An antibody Fv against a CRM domain-containing protein

A lysine near the end of a helix reaches out from the target toward the antibody's CDR-H3 loop, flanked by another lysine and, one turn back, a glutamate. The target is a CRM domain-containing protein from a Gammaproteobacteria bacterium, and the sequence may cover just one domain. All structures and binding effects here are computed; none is measured.

Target sequence: MFKKNAQKKYLRKLGHKLKPVVFIGNSGLSESVLKELFSTINHHELIKIKIKASNRIIRDQIIDEICKKTATQLVTQIGGIALIYKKNPETPKIKLPK

Starting Fv: VH: QVQLQQSDAELVKPGASVKISCKASGYTFTSFYIHWAKQKPEQGLEWIGYIQPGSGETKYNEKFKGKATLTADKSSSTAYMQLNSLTSEDSAVYFCKRDLFGHWGQGTTLTVSS VL: DIQMTQSPASLSVSVGETVTITCRASENLEVWLAWYQQKQGKSPQLLVYAAELLADGVPSRFSGSGSGTQYSLKINSLQSEDFGSYYCQHVYYFLTTFGGGTRLEIK

Here is the predicted structure of the unmutated complex.
């Protein structure tokens, strides 16, 4: 959903020092985890999450499901850590470059 | 690679019960919710409920409480839906699906003879 | 409970035309609306989620739009493989409501 590579690069720079704030474990994307994701994404717009999965294919499937359910975009992924972004249309905090 | 294989079509009498199966492959069965939906001809889709196979957590659409019971067998990677006290209104195609936006089973047609 | 009304209920169109299908909700859905395509005898396939985001592998001739209580699915330059039924779906957390469907027939 990024209109330009410059926006993705900017978000990657902003997110570089972030620590994961939501953990997705063995039970996958539960209702309580999903509520936490919505709240955290709306508050910060850009967050890191950590996914524990049995293999890389399953991990990527979980990340895809997260992004669809939360309407977020995947900025970058390194191993089990994903950086995801969603603009808060009512109270935006991050201004993307044009 | 992700596949949900549902059991064959069923023809049953009113008052009976049926158990529809949904065998999962190509992923870790316990890591994703299984949802069930009902589709009557020309009436669209209705959500029935879900089960988390790892924890056994279930939730039902109020309309289907008492009608449907969702279970899962981890050892066979198979989810089940039992429908009780069947009537002609239960005649439909039933789908399982992995999570809300995931892969769908091929559907199981249930015909309840009147 | 949220009610979802699709219009039109059916539509007969020719290949190459542009089609718009609408979905109206009884409550504000914000953007939590998906669109599905279902061909005869097959399971539904996701086209659009979060009102406007295309699912992977969906041709760019499909587009979703809308917010609040009114949403649309647009198909530009209709192809023969596009006929079938289309459903809108409100998806909020784990609860979901489907629209009544729109049959798209080639004529």
């Amino acid at each position: 959903m990024f209109k330009k590579n410059a926006q993705k690069k900017y978000l990657r720079k902003l997110g570089h020092k972030l620590k994961p704030v939501v953990f997705i474990g063995n039970s996958g994307l539960s209702e309580s985890v999903l509520k936490e994701l919505f709240s955290t994404i709306n508050h910060h717009e850009l967050i890191k999450i950590k996914i524990k999965a049995s293999n890389r294919i399953i991990r990527d499937q979980i990340i895809d499901e997260i992004c669809k359910k939360t309407a977020t975009q995947l900025v970058t992924q390194i191993g089990g850590i994903a950086l995801i972004y969603k603009k808060n249309p009512e109270t935006p905090k991050i201004k993307l470059p044009k | 690679q992700v596949q949900l294989q549902q059991s064959d079509a069923e023809l049953v009498k009113p008052g009976a019960s049926v158990k529809i199966s949904c065998k999962a492959s190509g992923y870790t069965f316990t890591s994703f919710y299984i949802h069930w939906a009902k589709q009557k001809p020309e009436q669209g889709l209705e959500w029935i409920g879900y089960i988390q196979p790892g924890s056994g957590e279930t939730k039902y659409n109020e309309k289907f409480k008492g009608k449907a019971t969702l279970t899962a067998d981890k050892s066979s990677s198979t989810a089940y839906m039992q429908l009780n006290s069947l009537t002609s209104e239960d005649s439909a195609v039933y789908f399982c699906k992995r999570d809300l936006f995931g892969h769908w089973g091929q559907g199981t047609t249930l015909t309840v003879s009147s | 409970d949220i009610q979802m009304t699709q219009s039109p209920a059916s539509l007969s169109v020719s290949v190459g035309e542009t089609v718009t299908i609408t979905c109206r909700a009884s409550e504000n859905l914000e953007v939590w609306l998906a669109w599905y395509q279902q061909k005869q005898g097959k399971s539904p396939q996701l086209l659009v989620y979060a009102a406007e985001l295309l699912a992977d592998g969906v041709p760019s001739r499909f587009s979703g739009s809308g917010s609040g209580t009114q949403y649309s699915l647009k198909i530009n330059s209709l192809q023969s493989e596009d006929f079938g039924s289309y459903y809108c779906q409100h998806v909020y957390y784990f609860l979901t409501t489907f629209g009544g469907g729109t049959r798209l027939e080639i004529k």

That central lysine is Lys69. Antibody residues are marked VH or VL, unmarked residues are the target's, and numbering runs sequentially along each chain. Each mutant is built on and compared with the reference, the best design so far.

Q: In CDR-H3, VH Leu100 rests against Lys69, and VH Phe101 against Lys68 and Lys69. What do VH Leu100→Trp and VH Phe101→Asp do?

A: They are predicted to impair binding severely, and the reference stays. The mutant cannot be placed reliably on the target. Tryptophan may be too bulky, or aspartate may poorly replace a ring lying along the lysines' hydrocarbon stems.

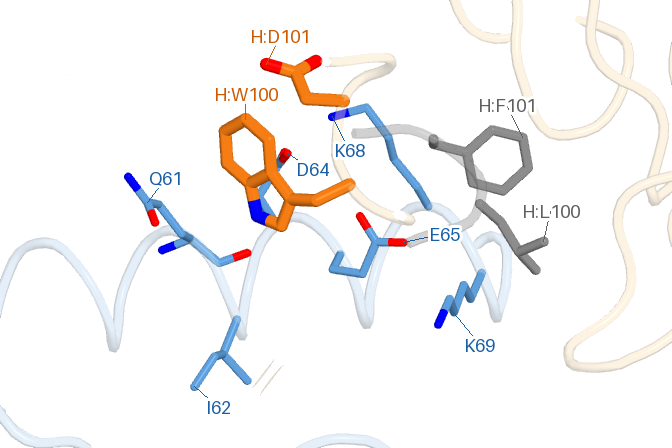
VH Leu100→Trp and VH Phe101→Asp are overlaid on the reference pose near Glu65, Lys68 and Lys69, with old side chains gray, new ones orange and target residues blue. Throughout, dashed lines are the polar contacts of just the one model drawn; the text follows the consensus of the predictions, so the two can differ.

Q: VH Tyr33 in CDR-H1 touches Ser30, while VL Trp32 in CDR-L1 covers Phe38, Thr70, Ala71 and Lys86. How do VH Tyr33→Arg and VL Trp32→Tyr fare?

A: The pair is predicted to boost binding and enters the reference. The arginine hydrogen-bonds to the Leu29 backbone, and the tyrosine keeps the tryptophan's partners except Lys86. A new polar anchor at little cost in packing may explain the gain.

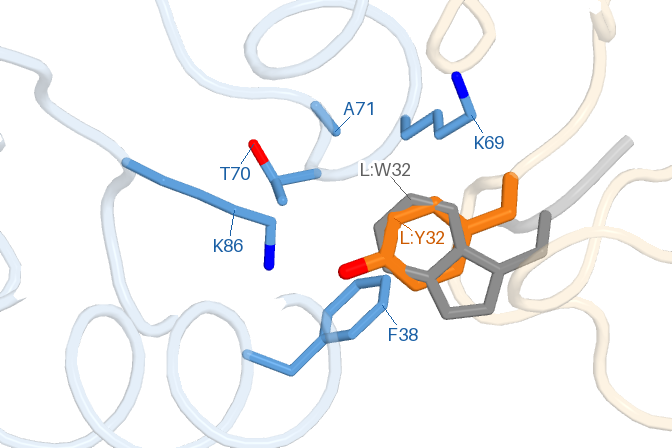
VL Trp32→Tyr is shown with Phe38, Thr70, Ala71 and Lys86.

Q: VL Tyr32 sits on Phe38, Thr70 and Ala71, and the framework residue VL Tyr49 lies against Lys68. What follows from VL Tyr32→Phe with VL Tyr49→Arg?

A: Binding is predicted to diminish sharply, so neither is kept. No dependable complex emerges. Arginine beside Lys68 could be repelled, though the missing hydroxyl at VL 32 may also matter.

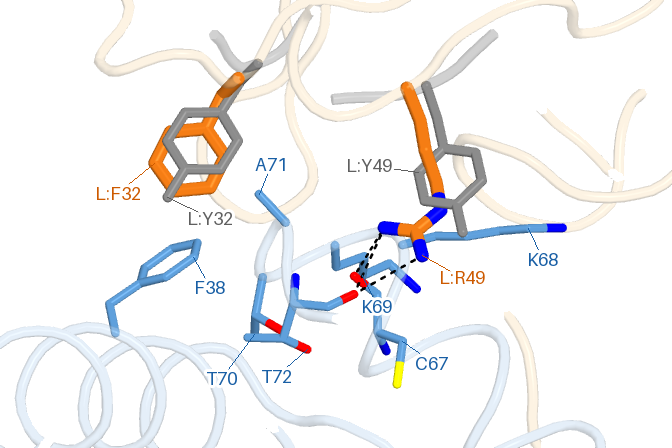
VL Tyr32→Phe and VL Tyr49→Arg are shown with Phe38, Lys68, Thr70 and Ala71.

Q: In CDR-H1, VH Tyr27 only grazes Ile58 and Gln61, and VH Ser31 brushes the Asn26 to Gly28 loop. What about VH Tyr27→Trp and VH Ser31→Met?

A: This mutant is predicted to improve binding and becomes the reference. The tryptophan remains peripheral, but the methionine settles against Asn26, Gly28, Ile58 and Ile62. Its flexible, nonpolar chain plausibly fills space between loop and helix that serine cannot reach. The VH Leu100 backbone also gains a hydrogen bond to Glu65.

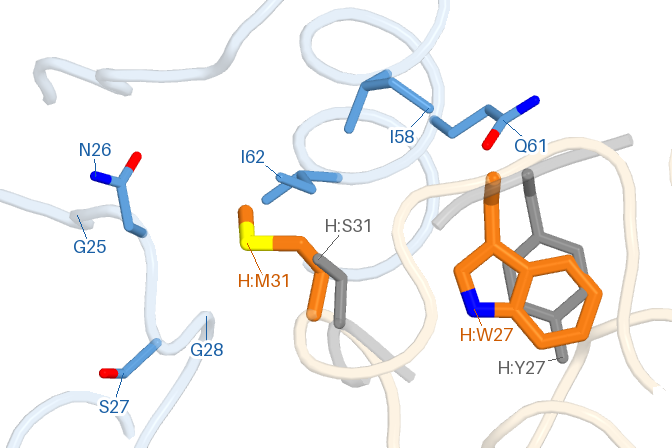
VH Ser31→Met and VH Tyr27→Trp are shown with Asn26, Gly28, Ile58, Gln61 and Ile62.

Q: VH Arg98 in CDR-H3 hydrogen-bonds to Gln61, and VL Tyr49 contacts Lys68. What is the effect of VH Arg98→Asn and VL Tyr49→Ser?

A: They are predicted to impair binding greatly and are dropped. Serine still meets Lys68, but asparagine, probably too short, has no steady partner. The salt bridge from VH Asp99 to Lys69 and the VH Leu100 bond to Glu65 also disappear, suggesting that the loop shifts.

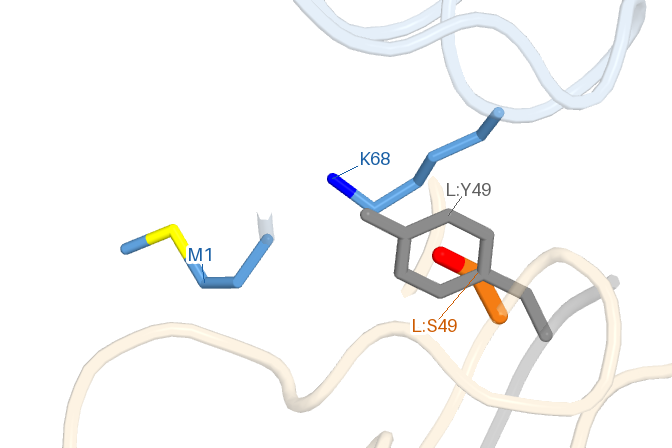
VL Tyr49→Ser is shown with Met1 and Lys68.

Q: Neither VH Gly54 in CDR-H2 nor VL Val91 in CDR-L3 has a lasting target contact. What do VH Gly54→Ser and VL Val91→Tyr bring?

A: They are predicted to boost binding, and both are carried forward. The serine hydrogen-bonds to the Ser27 backbone; the tyrosine bonds to the Lys68 backbone and leans on Lys69. VH Thr30 also gains a bond to the Asn26 backbone. These additions apparently outweigh some lost CDR-L3 packing around Leu29, Ser30 and Leu34.

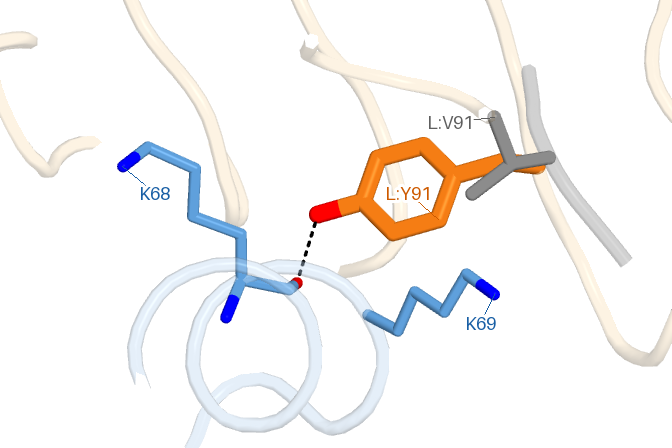
VL Val91→Tyr is shown with Lys68 and Lys69.

Q: VH Asp99 forms a salt bridge with Lys69 but also presses against the like-charged Glu65, and VL Tyr49 touches Lys68. How does VH Asp99→Gly with VL Tyr49→Phe compare?

A: It is predicted to diminish binding, leaving the reference in place. Phenylalanine retains the Lys68 contact, but glycine hardly reaches Glu65, and VH Phe101 loses Glu65 and Lys69. Giving up the salt bridge may cost more than relieving the repulsion saves.

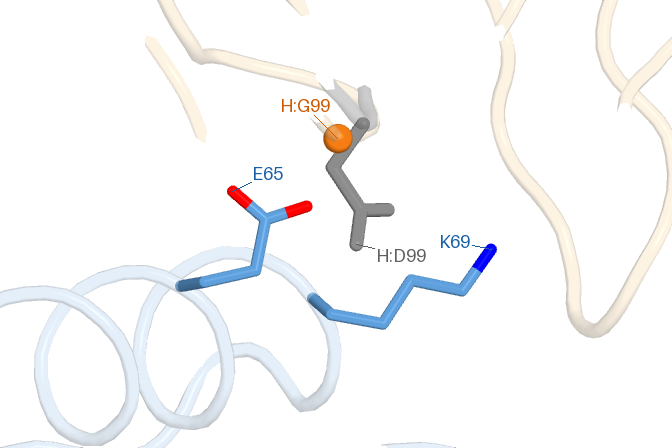
VH Asp99→Gly is shown with Glu65 and Lys69.

Q: VH Leu100 touches Lys69 and bonds through its backbone to Glu65. In this reference, VL Tyr32 adds a hydrogen bond to the Thr70 backbone to its ring contacts. What do VH Leu100→Val and VL Tyr32→Phe do?

A: These conservative substitutions are predicted to impair binding and are not kept. Valine preserves leucine's contacts, and phenylalanine still covers Phe38, Thr70 and Ala71. The Thr70 hydrogen bond is gone, which points to the hydroxyl without clearing the valine.

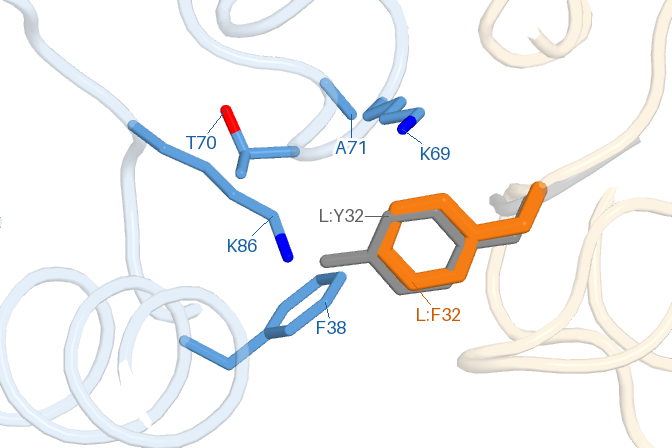
VL Tyr32→Phe is shown with Phe38, Thr70 and Ala71.

Q: VH Thr28 in CDR-H1 rests on Asn26, and VL Tyr32 engages Phe38, Thr70 and Ala71. What happens with VH Thr28→Leu and VL Tyr32→Asn?

A: Binding is predicted to diminish steeply; the reference stands. Leucine keeps the Asn26 contact, whereas asparagine leaves the tyrosine's patch and only skims Lys69. VL Tyr91 also loses its bond to Lys68. A small polar group seems unable to replace the ring.

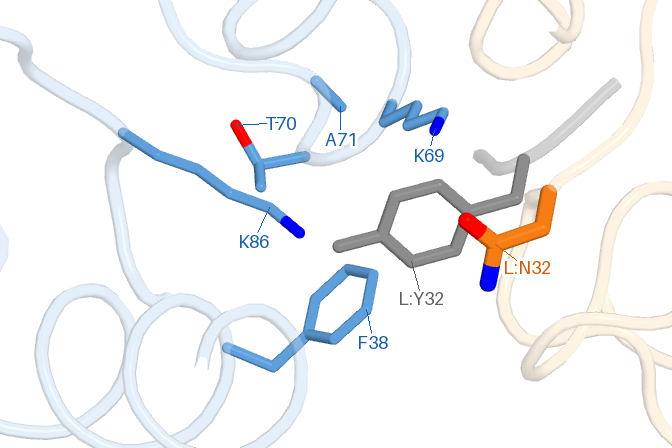
VL Tyr32→Asn is shown with Phe38, Lys69, Thr70 and Ala71.

Q: VH Met31 now contacts Asn26, Ala53 and Ile62, while VH Phe32 lies along Gln61, Ile62 and Glu65. What comes of VH Met31→Arg and VH Phe32→Gly?

A: The pair is predicted to impair binding heavily and is discarded. Its position on the target is uncertain. Putting a charge by Ile62 while removing the neighboring ring likely undoes the nonpolar packing there.

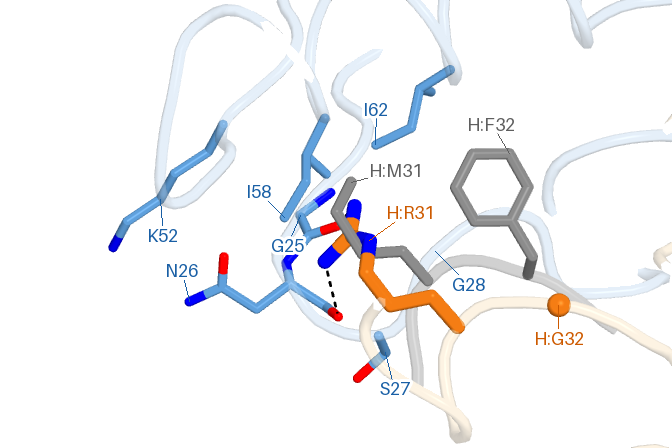
VH Met31→Arg and VH Phe32→Gly are shown with Asn26, Ile58 and Ile62.

Q: VH Thr28 touches Asn26, and VH Asp99 sits between Glu65 and its salt-bridge partner Lys69. How do VH Thr28→Trp and VH Asp99→Ile fare?

A: They are predicted to diminish binding drastically, and neither is retained. No trustworthy binding mode is found. Isoleucine, like glycine, cannot pair with the lysine's charge, and tryptophan might crowd Asn26.

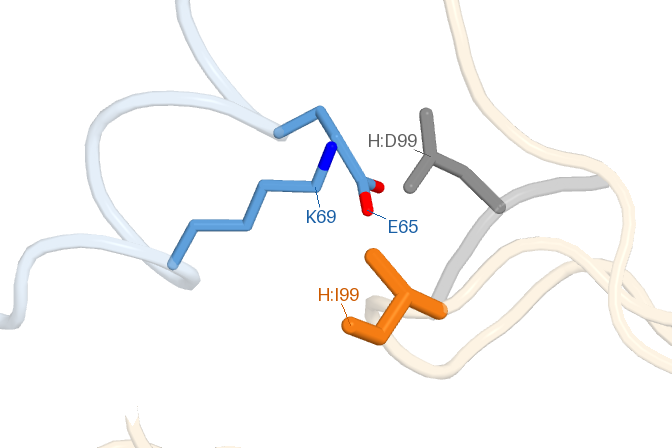
VH Asp99→Ile is overlaid on the reference pose beside Glu65 and Lys69.

Q: VL Tyr32 covers Phe38, Thr70 and Ala71, and VL Phe94 in CDR-L3 meets Leu34 and Lys35. What about VL Tyr32→Asp with VL Phe94→Leu?

A: This mutant is predicted to impair binding substantially and is set aside. Leucine holds Leu34 and Lys35 and adds Glu31, but aspartate makes only glancing contact with Lys69 and Ala71. As with asparagine, the missing ring is the likelier cause.

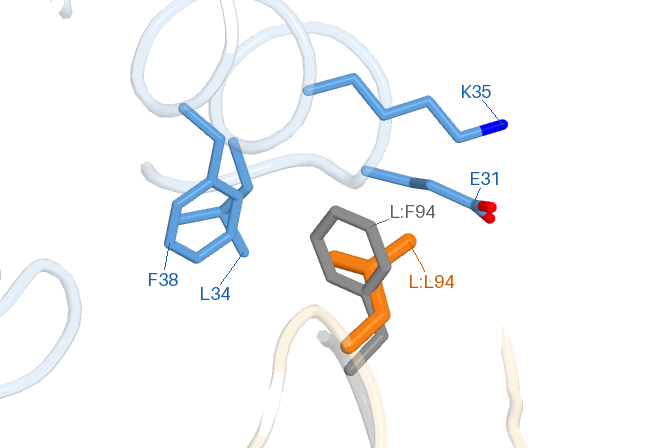
VL Phe94→Leu is shown with Glu31, Leu34, Lys35 and Phe38.

Q: VH Arg33 bonds to the Leu29 backbone but now lies near the like-charged Lys69, and VL Phe94 touches Leu34 and Lys35. What do VH Arg33→Gln and VL Phe94→Tyr do?

A: They are predicted to leave binding about the same, so the reference is unchanged. Glutamine keeps the Leu29 bond and adds one to Lys69, while tyrosine trades Leu34 and Lys35 for Glu31. A gain and a loss may cancel, or both may be minor.

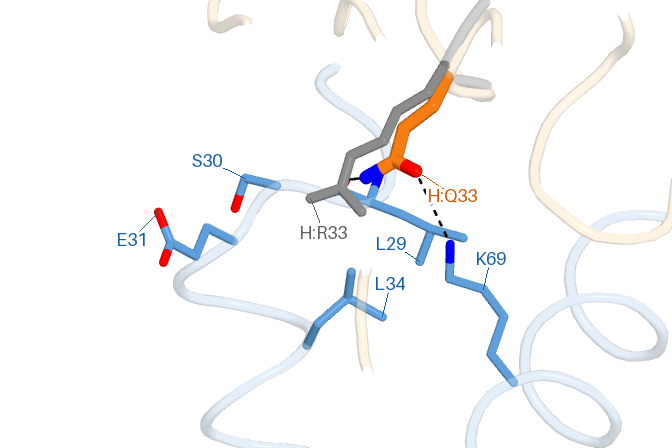
VH Arg33→Gln is shown with Leu29 and Lys69.

Q: VH Arg33 bonds to Leu29, and VL Tyr91 bonds to the Lys68 backbone while touching Lys69. What results from VH Arg33→Lys and VL Tyr91→Phe?

A: Binding is predicted to diminish, and both are dropped. Lysine reproduces arginine's Leu29 bond and its closeness to Lys69. Phenylalanine still touches Lys69 but cannot bond to Lys68, making the lost hydroxyl the more probable explanation.

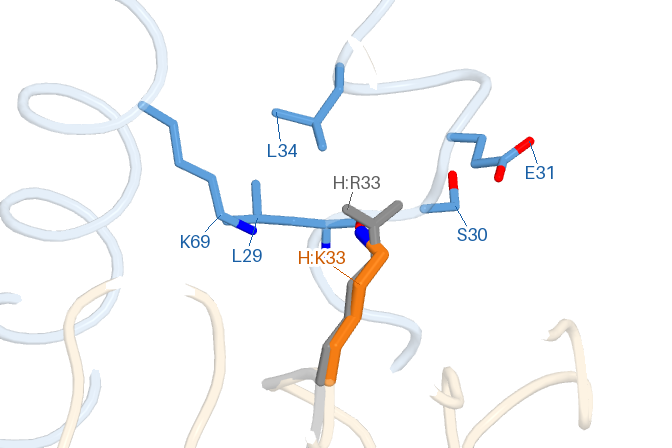
VH Arg33→Lys is shown with Leu29 and Lys69.

Q: VH Phe101 spans Glu65, Lys68 and Lys69, with a backbone bond to Glu65, and VL Ala50 in CDR-L2 meets Ala71. How do VH Phe101→Lys and VL Ala50→Leu compare?

A: They are predicted to impair binding severely and are not adopted. The complex cannot be modelled with assurance. With aspartate and lysine both appearing in such mutants, VH 101 may need its ring more than any charge. Leucine could also crowd Ala71.

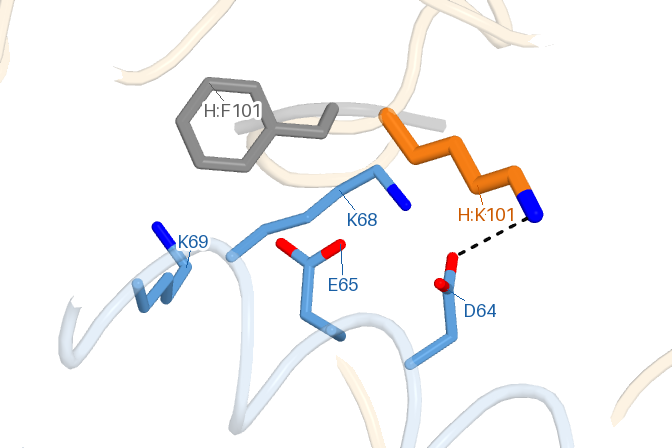
VH Phe101→Lys is shown with Asp64, Glu65, Lys68 and Lys69.

Q: VH Ser54 bonds to the Ser27 backbone, and VH Leu100 contacts Lys69 and, through its backbone, Glu65. What follows from VH Ser54→Asn and VH Leu100→Glu?

A: The pair is predicted to diminish binding, so the reference holds. Glutamate forms a salt bridge with Lys69 but loses the Glu65 bond, and asparagine touches Ser27 without bonding. VH Met31 shifts toward Ile24, Gly28 and Leu29, and VH Phe32 leaves Gln61. The new charge pair apparently does not repay these disruptions.

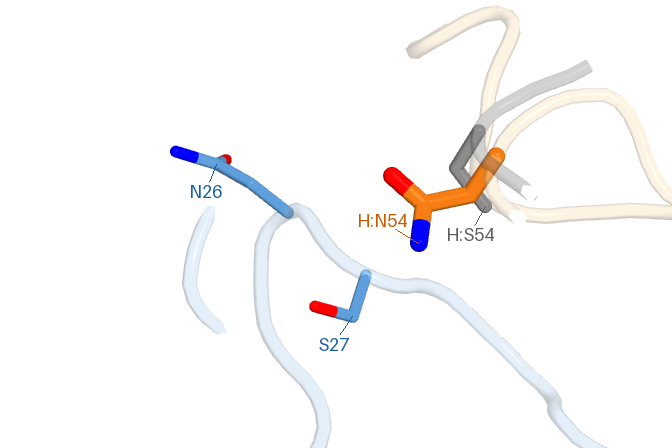
VH Ser54→Asn is shown with Asn26 and Ser27.

Q: VH Ser54 fits against Ser27, bonding to its backbone, and VL Tyr49 lies on Lys68. What do VH Ser54→Leu and VL Tyr49→Leu do?

A: They are predicted to impair binding greatly, and neither is kept. No reliable placement emerges. Leucine at VH 54 has no side-chain hydrogen-bond donor and may be too large, though the lost VL ring could contribute.

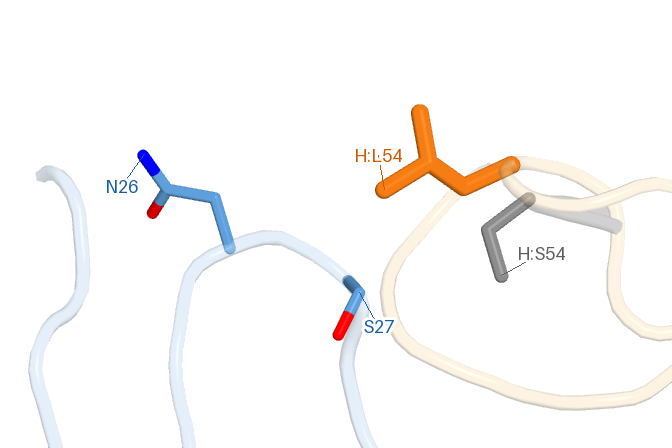
VH Ser54→Leu is shown with Asn26 and Ser27.

The best design carries VH Tyr27→Trp, VH Ser31→Met, VH Tyr33→Arg, VH Gly54→Ser, VL Trp32→Tyr and VL Val91→Tyr. It is predicted to improve binding greatly over the start, and its interface is modelled with confidence.

Final Fv: VH: QVQLQQSDAELVKPGASVKISCKASGWTFTMFRIHWAKQKPEQGLEWIGYIQPSSGETKYNEKFKGKATLTADKSSSTAYMQLNSLTSEDSAVYFCKRDLFGHWGQGTTLTVSS VL: DIQMTQSPASLSVSVGETVTITCRASENLEVYLAWYQQKQGKSPQLLVYAAELLADGVPSRFSGSGSGTQYSLKINSLQSEDFGSYYCQHYYYFLTTFGGGTRLEIK

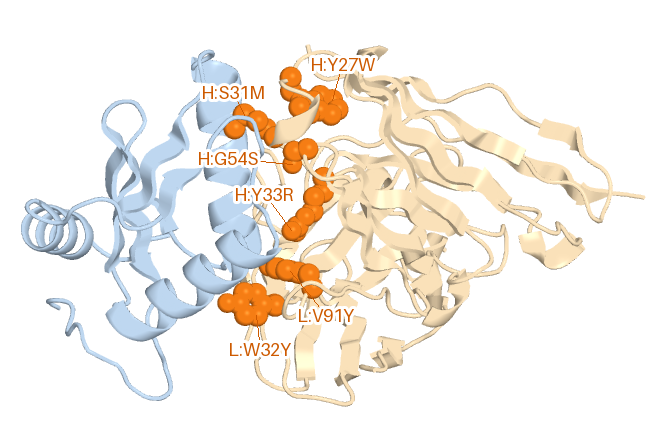
The whole final complex is shown with the target pale blue, the Fv pale orange and the substituted side chains as orange spheres.

Because substitutions come in pairs, individual roles remain inferences. Along the helix from Gln61 to Lys69, the predictions favor a long hydrogen-bond donor at VH Arg98, an acid at VH Asp99, and nonpolar packing from VH Phe32, VH Leu100 and VH Phe101. Around the helix end they favor tyrosines: VL Tyr32 and VL Tyr91 combine ring contacts with bonds to the target backbone, while VL Tyr49 rests on Lys68, with less clear evidence for its hydroxyl.

Across the Asn26 to Leu29 loop, the predictions favor a flexible nonpolar VH Met31 reaching toward Ile62, a small hydroxyl at VH Ser54, and a donor for the Leu29 backbone at VH 33, where arginine or glutamine appears to serve. They argue against removing the VL 32 and VL 91 hydroxyls, putting small polar residues at VL 32, neutralizing VH Asp99, enlarging VH Ser54, or adding charges at VH 100, VH 101 or VL 49 in place of side chains that pack along the target's lysines.